Side-chain replacements in a minibinder against a barstar domain protein

The starting design is a 66-residue minibinder that rests its first two helices against a largely helical patch of its target, a barstar (barnase inhibitor) domain-containing protein. All structures and outcomes here are computed, and none has been measured in an experiment.

Target sequence: MSTGVSGMIECGPGARLRGPDDDDSRWQGAIDLFLLNNGNAYDALACLFGVRDSYGFEPLAEGRGLPQDTSDAVRADFDADGGPRDVHGTTWIAWAELAAADWQATDRSGTWSRESVAGDGPLWYPEPGVGRGGRNALGAGRSVMRTLSGLHGPENVRLVVWFH

Starting binder sequence: QSMVDKLKENLDSMPENSISTRIAVRALFDYDVLPKLSKEEIQELISKLENKKAKEILEKLVKEAN

A model of the two together, with the target as the first chain:
């Protein structure tokens, strides 16, 4: 049976770059994962967070649930997907943590690196044809998070995900 | 460091020959809260960008938004 992944990139406190009337003391939903990848990043995100991970990587941020201070946008999307009764593997990871992750870590077999499995999806890895420097280049999700982290700070940008 | 300079630095670091750059620039453009650049700031960013792909995409999105 097919499964899916949903989520959102959030920007948190110190988001002084929002409009003049915005409440910048709260986390806000920034970018829905659907806009970045239309949900095609299931295997990559599952690998990162230990959800049905047949490779056996050490998970990065396993099972944290929704952030307690999650944005209204994330709450609304999570509830629309049925909340904890209908989704699983809910977690989040800050850009600071993702950037510091050991992307060279190998799976249980020793054959695959985290980068080769999680970095190859269109969310994290640039399109085919990018050379060796491009293999270290950010895919769309990483590019967006890194850009936002330059504006908000690396601990104030996070990816929130849940699995269907 | 100004918001335009921060955005330039990050956008210029994206791979120029990448569909991922197009997707990322589109997503950042659609981000209603951030960046909330004025028209003048957007034109300044476009003028300063060295990443030709990011510049082209941002120009197109700005034109289409009108």
């Amino acid at each position: 049976m097919s499964t899916g992944v949903s989520g959102m990139i959030e920007c948190g406190p110190g988001a002084r770059l929002r409009g003049p009337d915005d409440d910048d003391s709260r986390w806000q939903g920034a970018i829905d994962l659907f806009l970045l990848n239309n949900g095609n990043a299931y295997d990559a995100l599952a690998c990162l967070f230990g959800v049905r991970d047949s490779y056996g990587f050490e998970p990065l941020a396993e099972g944290r649930g929704l952030p307690q201070d999650t944005s209204d946008a994330v709450r609304a999307d999570f509830d629309a997907d049925g909340g904890p009764r209908d989704v699983h593997g809910t977690t989040w990871i800050a850009w600071a943590e993702l950037a510091a992750a050991d992307w060279q870590a190998t799976d249980r077999s020793g054959t695959w690196s985290r980068e080769s499995v999680a970095g190859d999806g269109p969310l994290w890895y640039p399109e085919p044809g990018v050379g060796r420097g491009g293999r270290n280049a950010l895919g769309a999700g990483r590019s967006v998070m890194r850009t936002l982290s330059g504006l908000h700070g690396p601990e104030n940008v996070r990816l929130v995900v849940w699995f269907h | 460091q100004s918001m335009v300079d921060k955005l330039k630095e990050n956008l210029d670091s994206m791979p120029e020959n990448s569909i991922s750059t197009r997707i990322a620039v589109r997503a950042l453009f659609d981000y209603d809260v951030l960046p909330k650049l004025s028209k003048e700031e957007i034109q300044e960013l476009i003028s300063k960008l060295e990443n030709k792909k990011a510049k082209e995409i941002l120009e197109k999105l700005v034109k289409e938004a009108n």

On the binder's first helix, Lys6 and Leu7 lie against target Leu151, Asn10 meets target Thr147, and Ser13 hydrogen bonds to target Arg146. The second helix lays Ser20, Ile23, Ala27, Leu28 and Tyr31 across a mostly nonpolar target surface that includes Ile31, Leu36, Ala140, Val144 and Leu148. Each candidate is made from the running best and compared with it, beginning with this design.

The first candidate, Y31Q, ranks lower. Binder Tyr31, on the second helix, rests against target Ala30 and Leu148, and with glutamine there the binder cannot be placed reliably. A flexible amide is probably a poor substitute for an aromatic ring on this nonpolar surface.

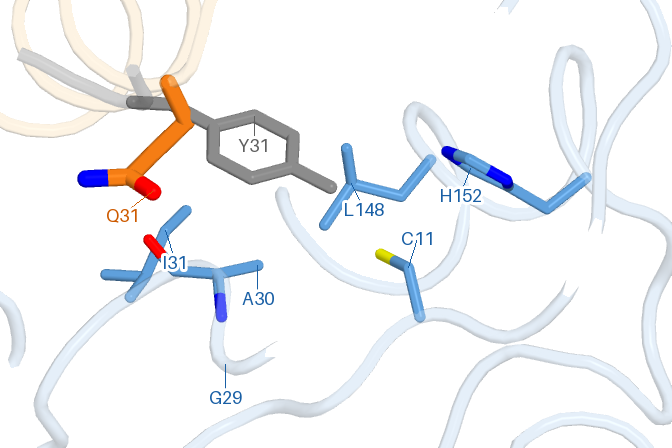
Y31Q near target Ala30, Ile31 and Leu148, with the old side chain in gray, the new one in orange and target residues in blue. The close-ups each come from a single predicted structure, whose polar contacts are dashed; the discussion ignores those that don't recur across predictions.

N17Q is disfavored by the calculation. Binder Asn17 sits in the loop between the first two helices and has no lasting contact with the target, yet lengthening it by one carbon leaves the docking uncertain. The contacts do not explain why.

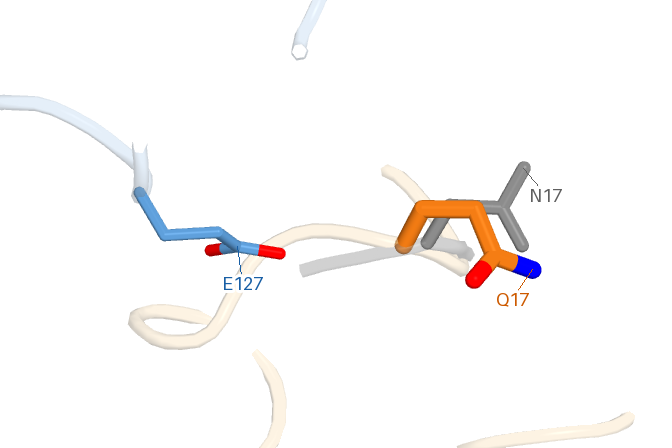
N17Q, with the variant laid onto the earlier pose near target Glu127.

With N10V, predicted binding is weaker. Binder Asn10 leans on target Thr147, while the valine variant finds no dependable position. Valine branches close to the backbone, which may suit this spot in the first helix poorly.

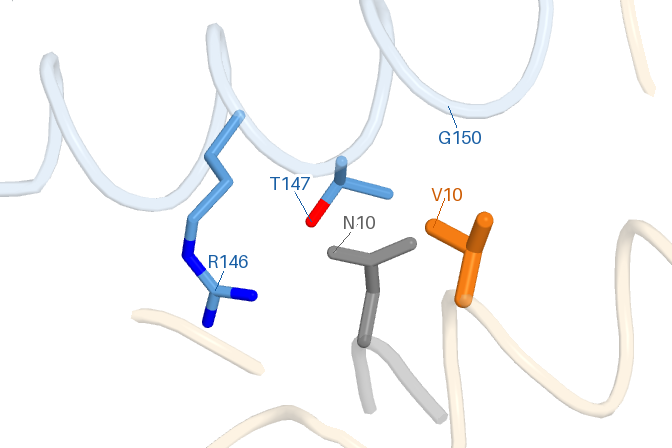
N10V beside target Arg146, Thr147 and Gly150.

Combining N10Y with Y31Q gives a poorer predicted binder. The pair alters the side chains facing target Thr147, Ala30 and Leu148, and the resulting arrangement is uncertain. Y31Q already ranks lower alone, so this says little about tyrosine at binder position 10.

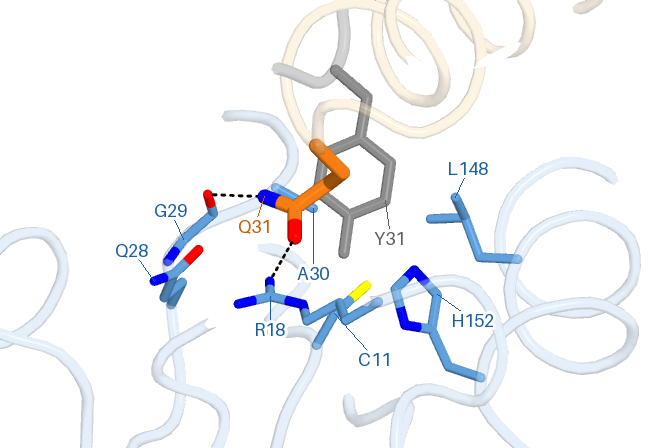
Y31Q from the paired candidate, with target Ala30, Leu148 and His152.

D32V ranks far higher and becomes the running best. Binder Asp32, on the second helix, has no stable partner, whereas valine sits against target Leu151. The binder also shifts, and its Glu41 gains a salt bridge to target Arg18. Trading a carboxylate for a nonpolar group beside a leucine plausibly helps, though the shift and the new ion pair may contribute too.

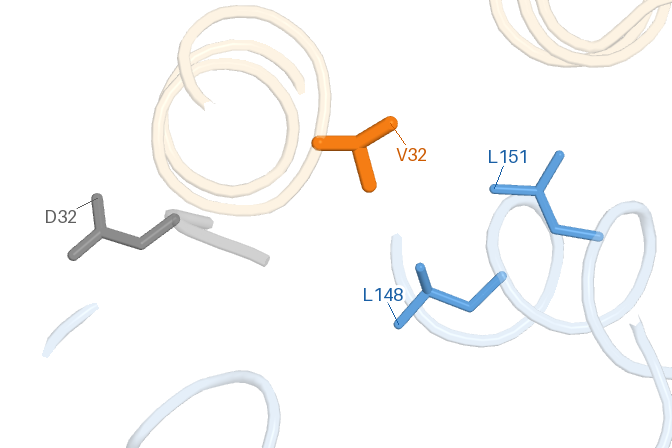
D32V near target Leu148 and Leu151, with the old binder laid onto the new pose.

L11F is favored by the calculation and is carried forward. Neither leucine nor phenylalanine at this first-helix position keeps contact with the target, so the interface offers no direct explanation. The larger ring might improve the binder's own packing.

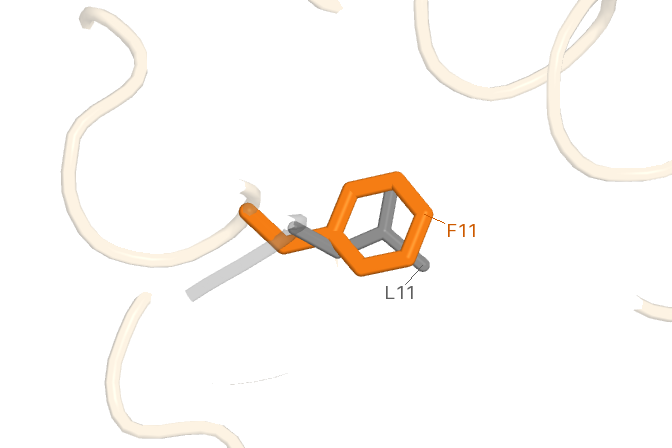
L11F, with no target residue close enough to be drawn.

Predicted binding is far weaker with I23E. Binder Ile23, on the second helix, nestles among target Leu36, Trp124 and Ala140, and glutamate retains only Ala140. The likely cost is both lost hydrophobic contact and a charge placed where water has limited access.

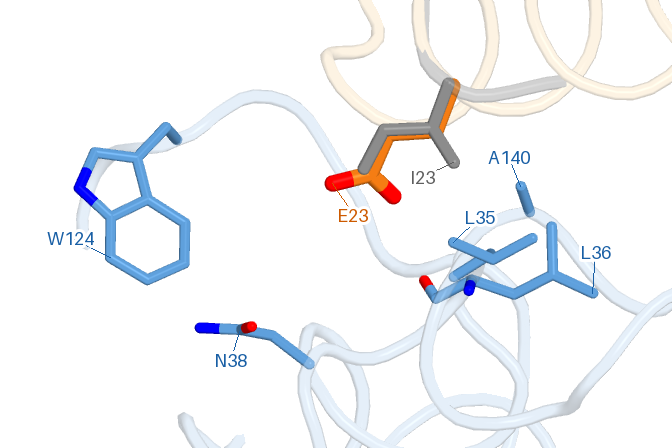
I23E among target Leu36, Trp124 and Ala140.

R26L is far inferior by the score. Neither side chain at this second-helix position engages the target consistently, but the variant docks differently. Direct contacts do not account for the drop, a reminder that a residue without a target partner is not necessarily free to change.

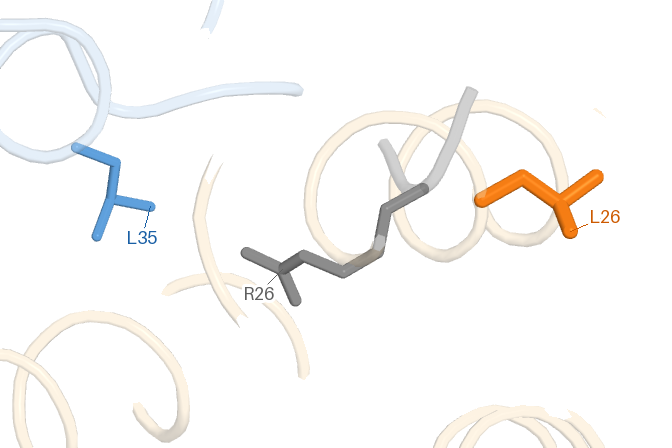
R26L near target Leu35.

The candidate carrying N10Q and L28V ranks far lower. In the running best, binder Asn10 touches target Thr147, and binder Leu28 spans target Val144, Thr147 and Leu148. The variant has no trustworthy placement. Valine may be too short to cover the leucine's patch, but the two replacements cannot be judged separately.

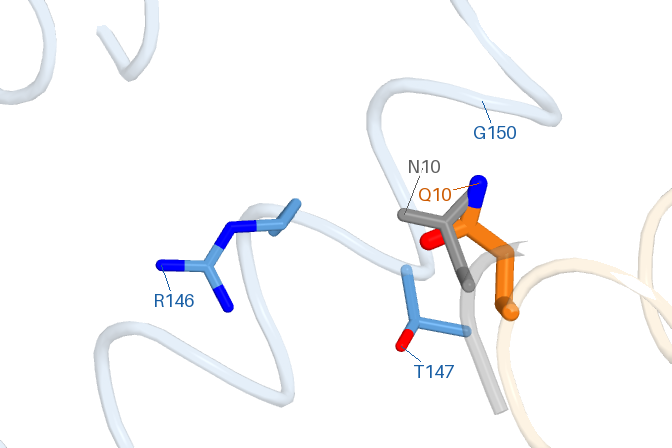
N10Q beside target Arg146, Thr147 and Gly150.

S13K makes a better predicted binder and joins the running best. Serine's hydrogen bond to target Arg146 gives way to a lysine lying alongside that arginine, despite their like charges. Binder Asn10 gains a backbone hydrogen bond to the same arginine, while binder Tyr31 loses contact with target Cys11. The added contact around Arg146 may outweigh the repulsion.

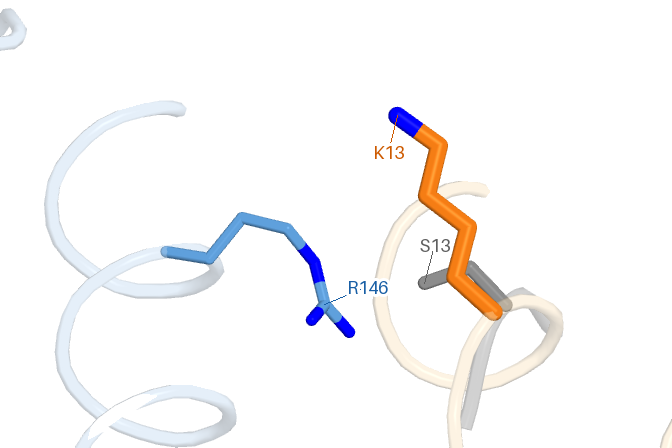
S13K next to target Arg146.

The calculation strongly disfavors M14H. Binder Met14, in the loop after the first helix, lies against target Ser143. In the variant the binder sits differently, with histidine touching target Gly29 and Ala30 and hydrogen bonding to their backbone. Those bonds belong to another arrangement, so they should not be read as additions to the existing interface.

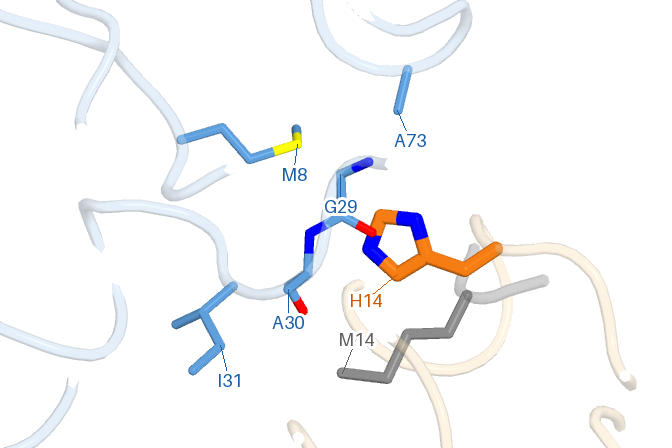
M14H near target Gly29, Ala30 and Ile31, with the old binder laid onto the new pose.

Together, N10Y and I19F make predicted binding much weaker. Binder Asn10 now hydrogen bonds to target Arg146 as well as touching Thr147. Tyrosine covers target Arg146, Thr147 and Gly150 without those bonds, and binder Lys13 loses its contact with the arginine. At binder position 19, on the second helix, neither residue has a persistent partner. Disruption around Arg146 is a reasonable suspect, though I19F may share the blame.

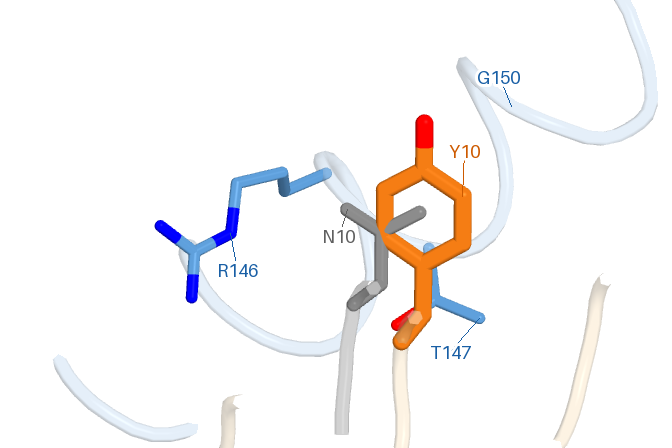
N10Y with target Arg146, Thr147 and Gly150.

L7F with A27V ranks far lower. Binder Leu7 normally meets target Leu151, and binder Ala27 meets target Ile31. The variant adopts another orientation, with the phenylalanine on target Leu35 and the valine on target Val144 and Thr147. Both replacements add bulk, and one or both may not fit the original arrangement.

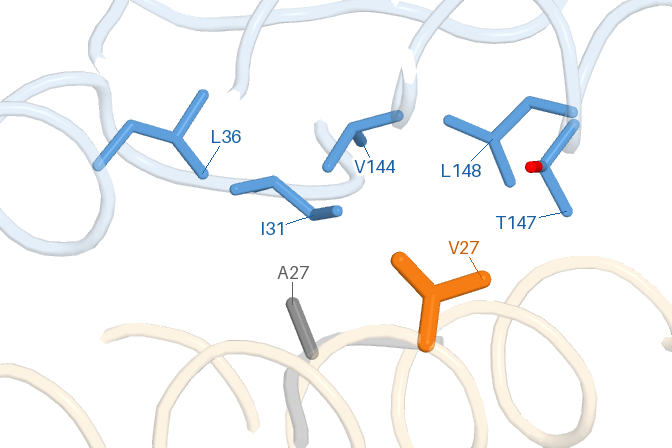
A27V among target Ile31, Val144 and Thr147.

Y31Q, made this time on the current running best, is a far poorer predicted binder. Binder Tyr31 here contacts target Leu17, Ala30, Ile31 and Leu148 and hydrogen bonds to target His152. Glutamine again leaves the docking unresolved. The drop may be larger than before because the tyrosine now does more.

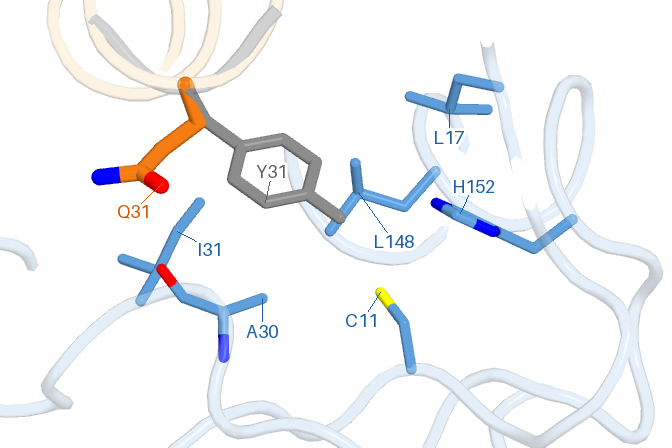
Y31Q laid onto the earlier pose, near target Leu17, Ala30, Leu148 and His152.

N10Q paired with Y31W is strongly disfavored. It replaces the binder side chains that hydrogen bond to target Arg146 and His152, and no reliable complex emerges. Tryptophan is aromatic but larger than tyrosine and lacks its hydroxyl, which could matter, although its effect is entangled with that of N10Q.

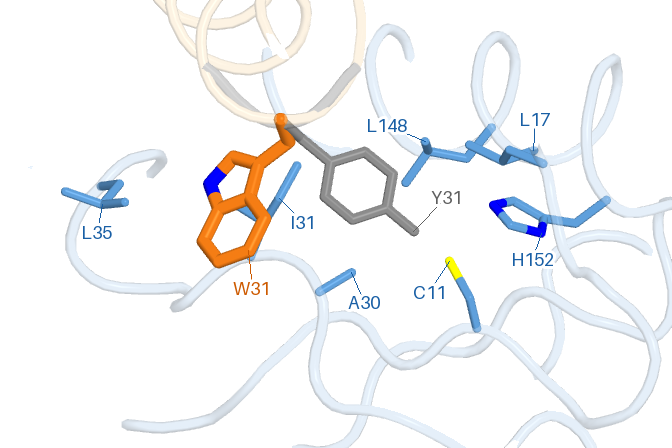
Y31W laid onto the earlier pose, near target Ile31, Leu35, Leu148 and His152.

By the score, Y31N is far inferior. Asparagine removes the ring lying between target Leu17, Ala30, Ile31 and Leu148, and the binder's position becomes uncertain. As with glutamine, a small polar amide seems unable to stand in for that broad surface.

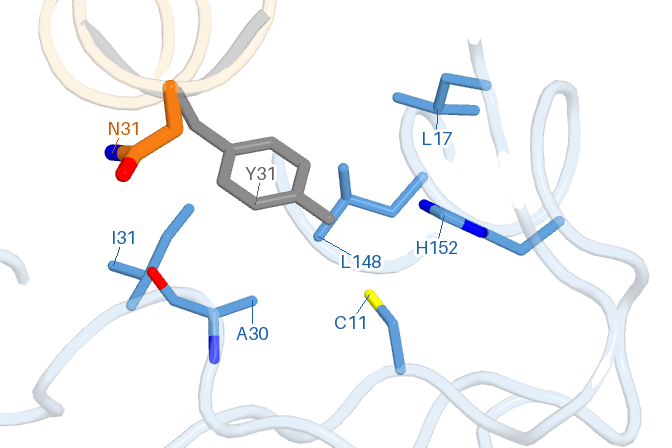
Y31N laid onto the earlier pose, near target Leu17, Ala30, Ile31 and Leu148.

Predicted binding is far weaker for L7Y plus S18F. Beforehand, binder Leu7 rests on target Leu151, and Ser18 in the binder's loop just grazes target Gly121. The variant docks another way: tyrosine contacts target Phe34 and Leu35 and hydrogen bonds to Asn38, while phenylalanine meets target Cys11, Gln28 and Ala30. Either large ring could be responsible for the move.

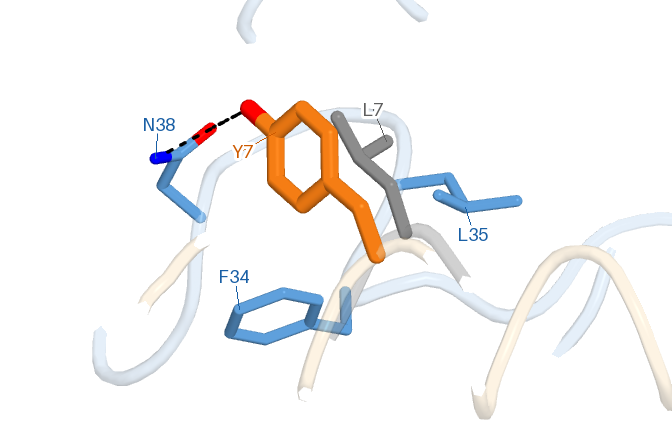
L7Y near target Phe34, Leu35 and Asn38, with the old binder laid onto the new pose.

M3V with N10G ranks higher, and both first-helix replacements are kept. Binder Met3 touches target Leu17 and Arg18, whereas valine touches only Leu17. Glycine gives up the hydrogen bonds to target Arg146 and only brushes Thr147. Elsewhere, binder Lys6 reaches target Gly150 and binder Ser18 hydrogen bonds to target Asp120, while binder Tyr31 loses its bond to target His152 and binder Val32 eases off target Leu151. Smaller side chains may let the binder settle more comfortably, but neither replacement can be credited alone.

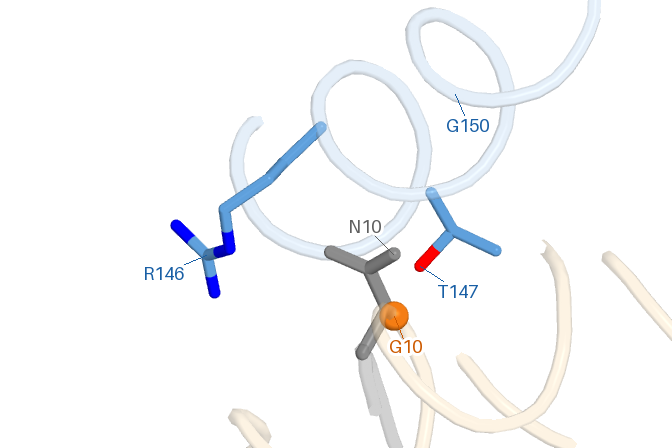
N10G beside target Arg146, Thr147 and Gly150.

V32W ranks about level, so the running best keeps its valine. Binder Val32 now only skims target Leu17 and Leu151, while tryptophan lies against target Arg18 and Leu151 and hydrogen bonds to His152. The extra contacts bring no clear predicted gain, suggesting that this position has room for a large side chain without needing one.

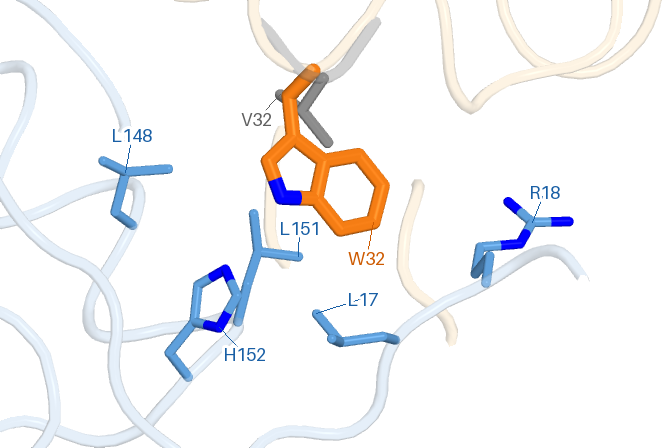
V32W among target Leu17, Arg18, Leu151 and His152.

The best design overall carries M3V, N10G, L11F, S13K and D32V. It ranks far higher than the start, and its interface is predicted with confidence.

Final binder sequence: QSVVDKLKEGFDKMPENSISTRIAVRALFDYVVLPKLSKEEIQELISKLENKKAKEILEKLVKEAN

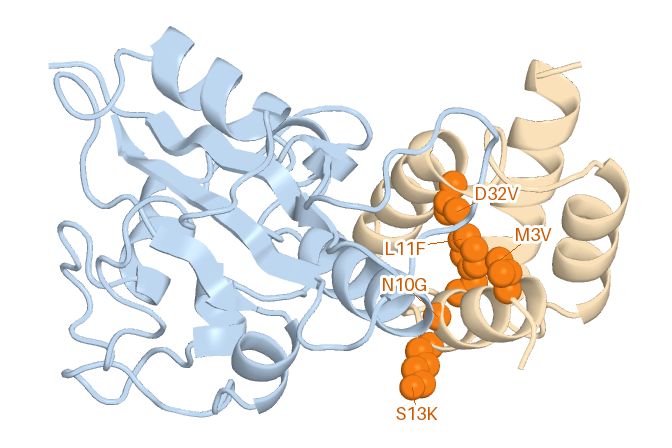
The final complex, with the target in pale blue, the binder in pale orange and the side chains that differ from the start as orange spheres.

Against this target, the predictions favor a nonpolar face on the binder's second helix. Binder Ile23 covers target Leu36 and Ala140, binder Leu28 covers target Val144, Thr147 and Leu148, and the ring of binder Tyr31 covers target Ala30, Ile31 and Leu148, with the small Ala24 and Ala27 fitting between these binder side chains. Single replacements give the clearest support for a hydrophobic residue at 23 and tyrosine at 31. At binder position 32, valine is much preferred to aspartate, and tryptophan adds no clear benefit.

Around that core, the favored design sets Val3 against target Leu17, Lys6 and Leu7 against target Leu151, Lys13 along target Arg146, and Met14 on target Ser143. Binder Ser18 and Ser20 hydrogen bond to target Asp120, and binder Lys36 forms a salt bridge with target Asp22. Glycine at binder position 10 is favored in company with Val3, and phenylalanine at 11 is favored without steady target contact.

The predictions argue against glutamate at binder position 23, amides at 31, valine at 10 and histidine at 14. Added bulk at 7, 10 or 27 and a shorter side chain at 28 also look risky, though that evidence comes from paired replacements. Binder Asn17 and Arg26 are best left alone on present evidence, since the replacement tried at each ranks lower even though neither residue holds on to the target.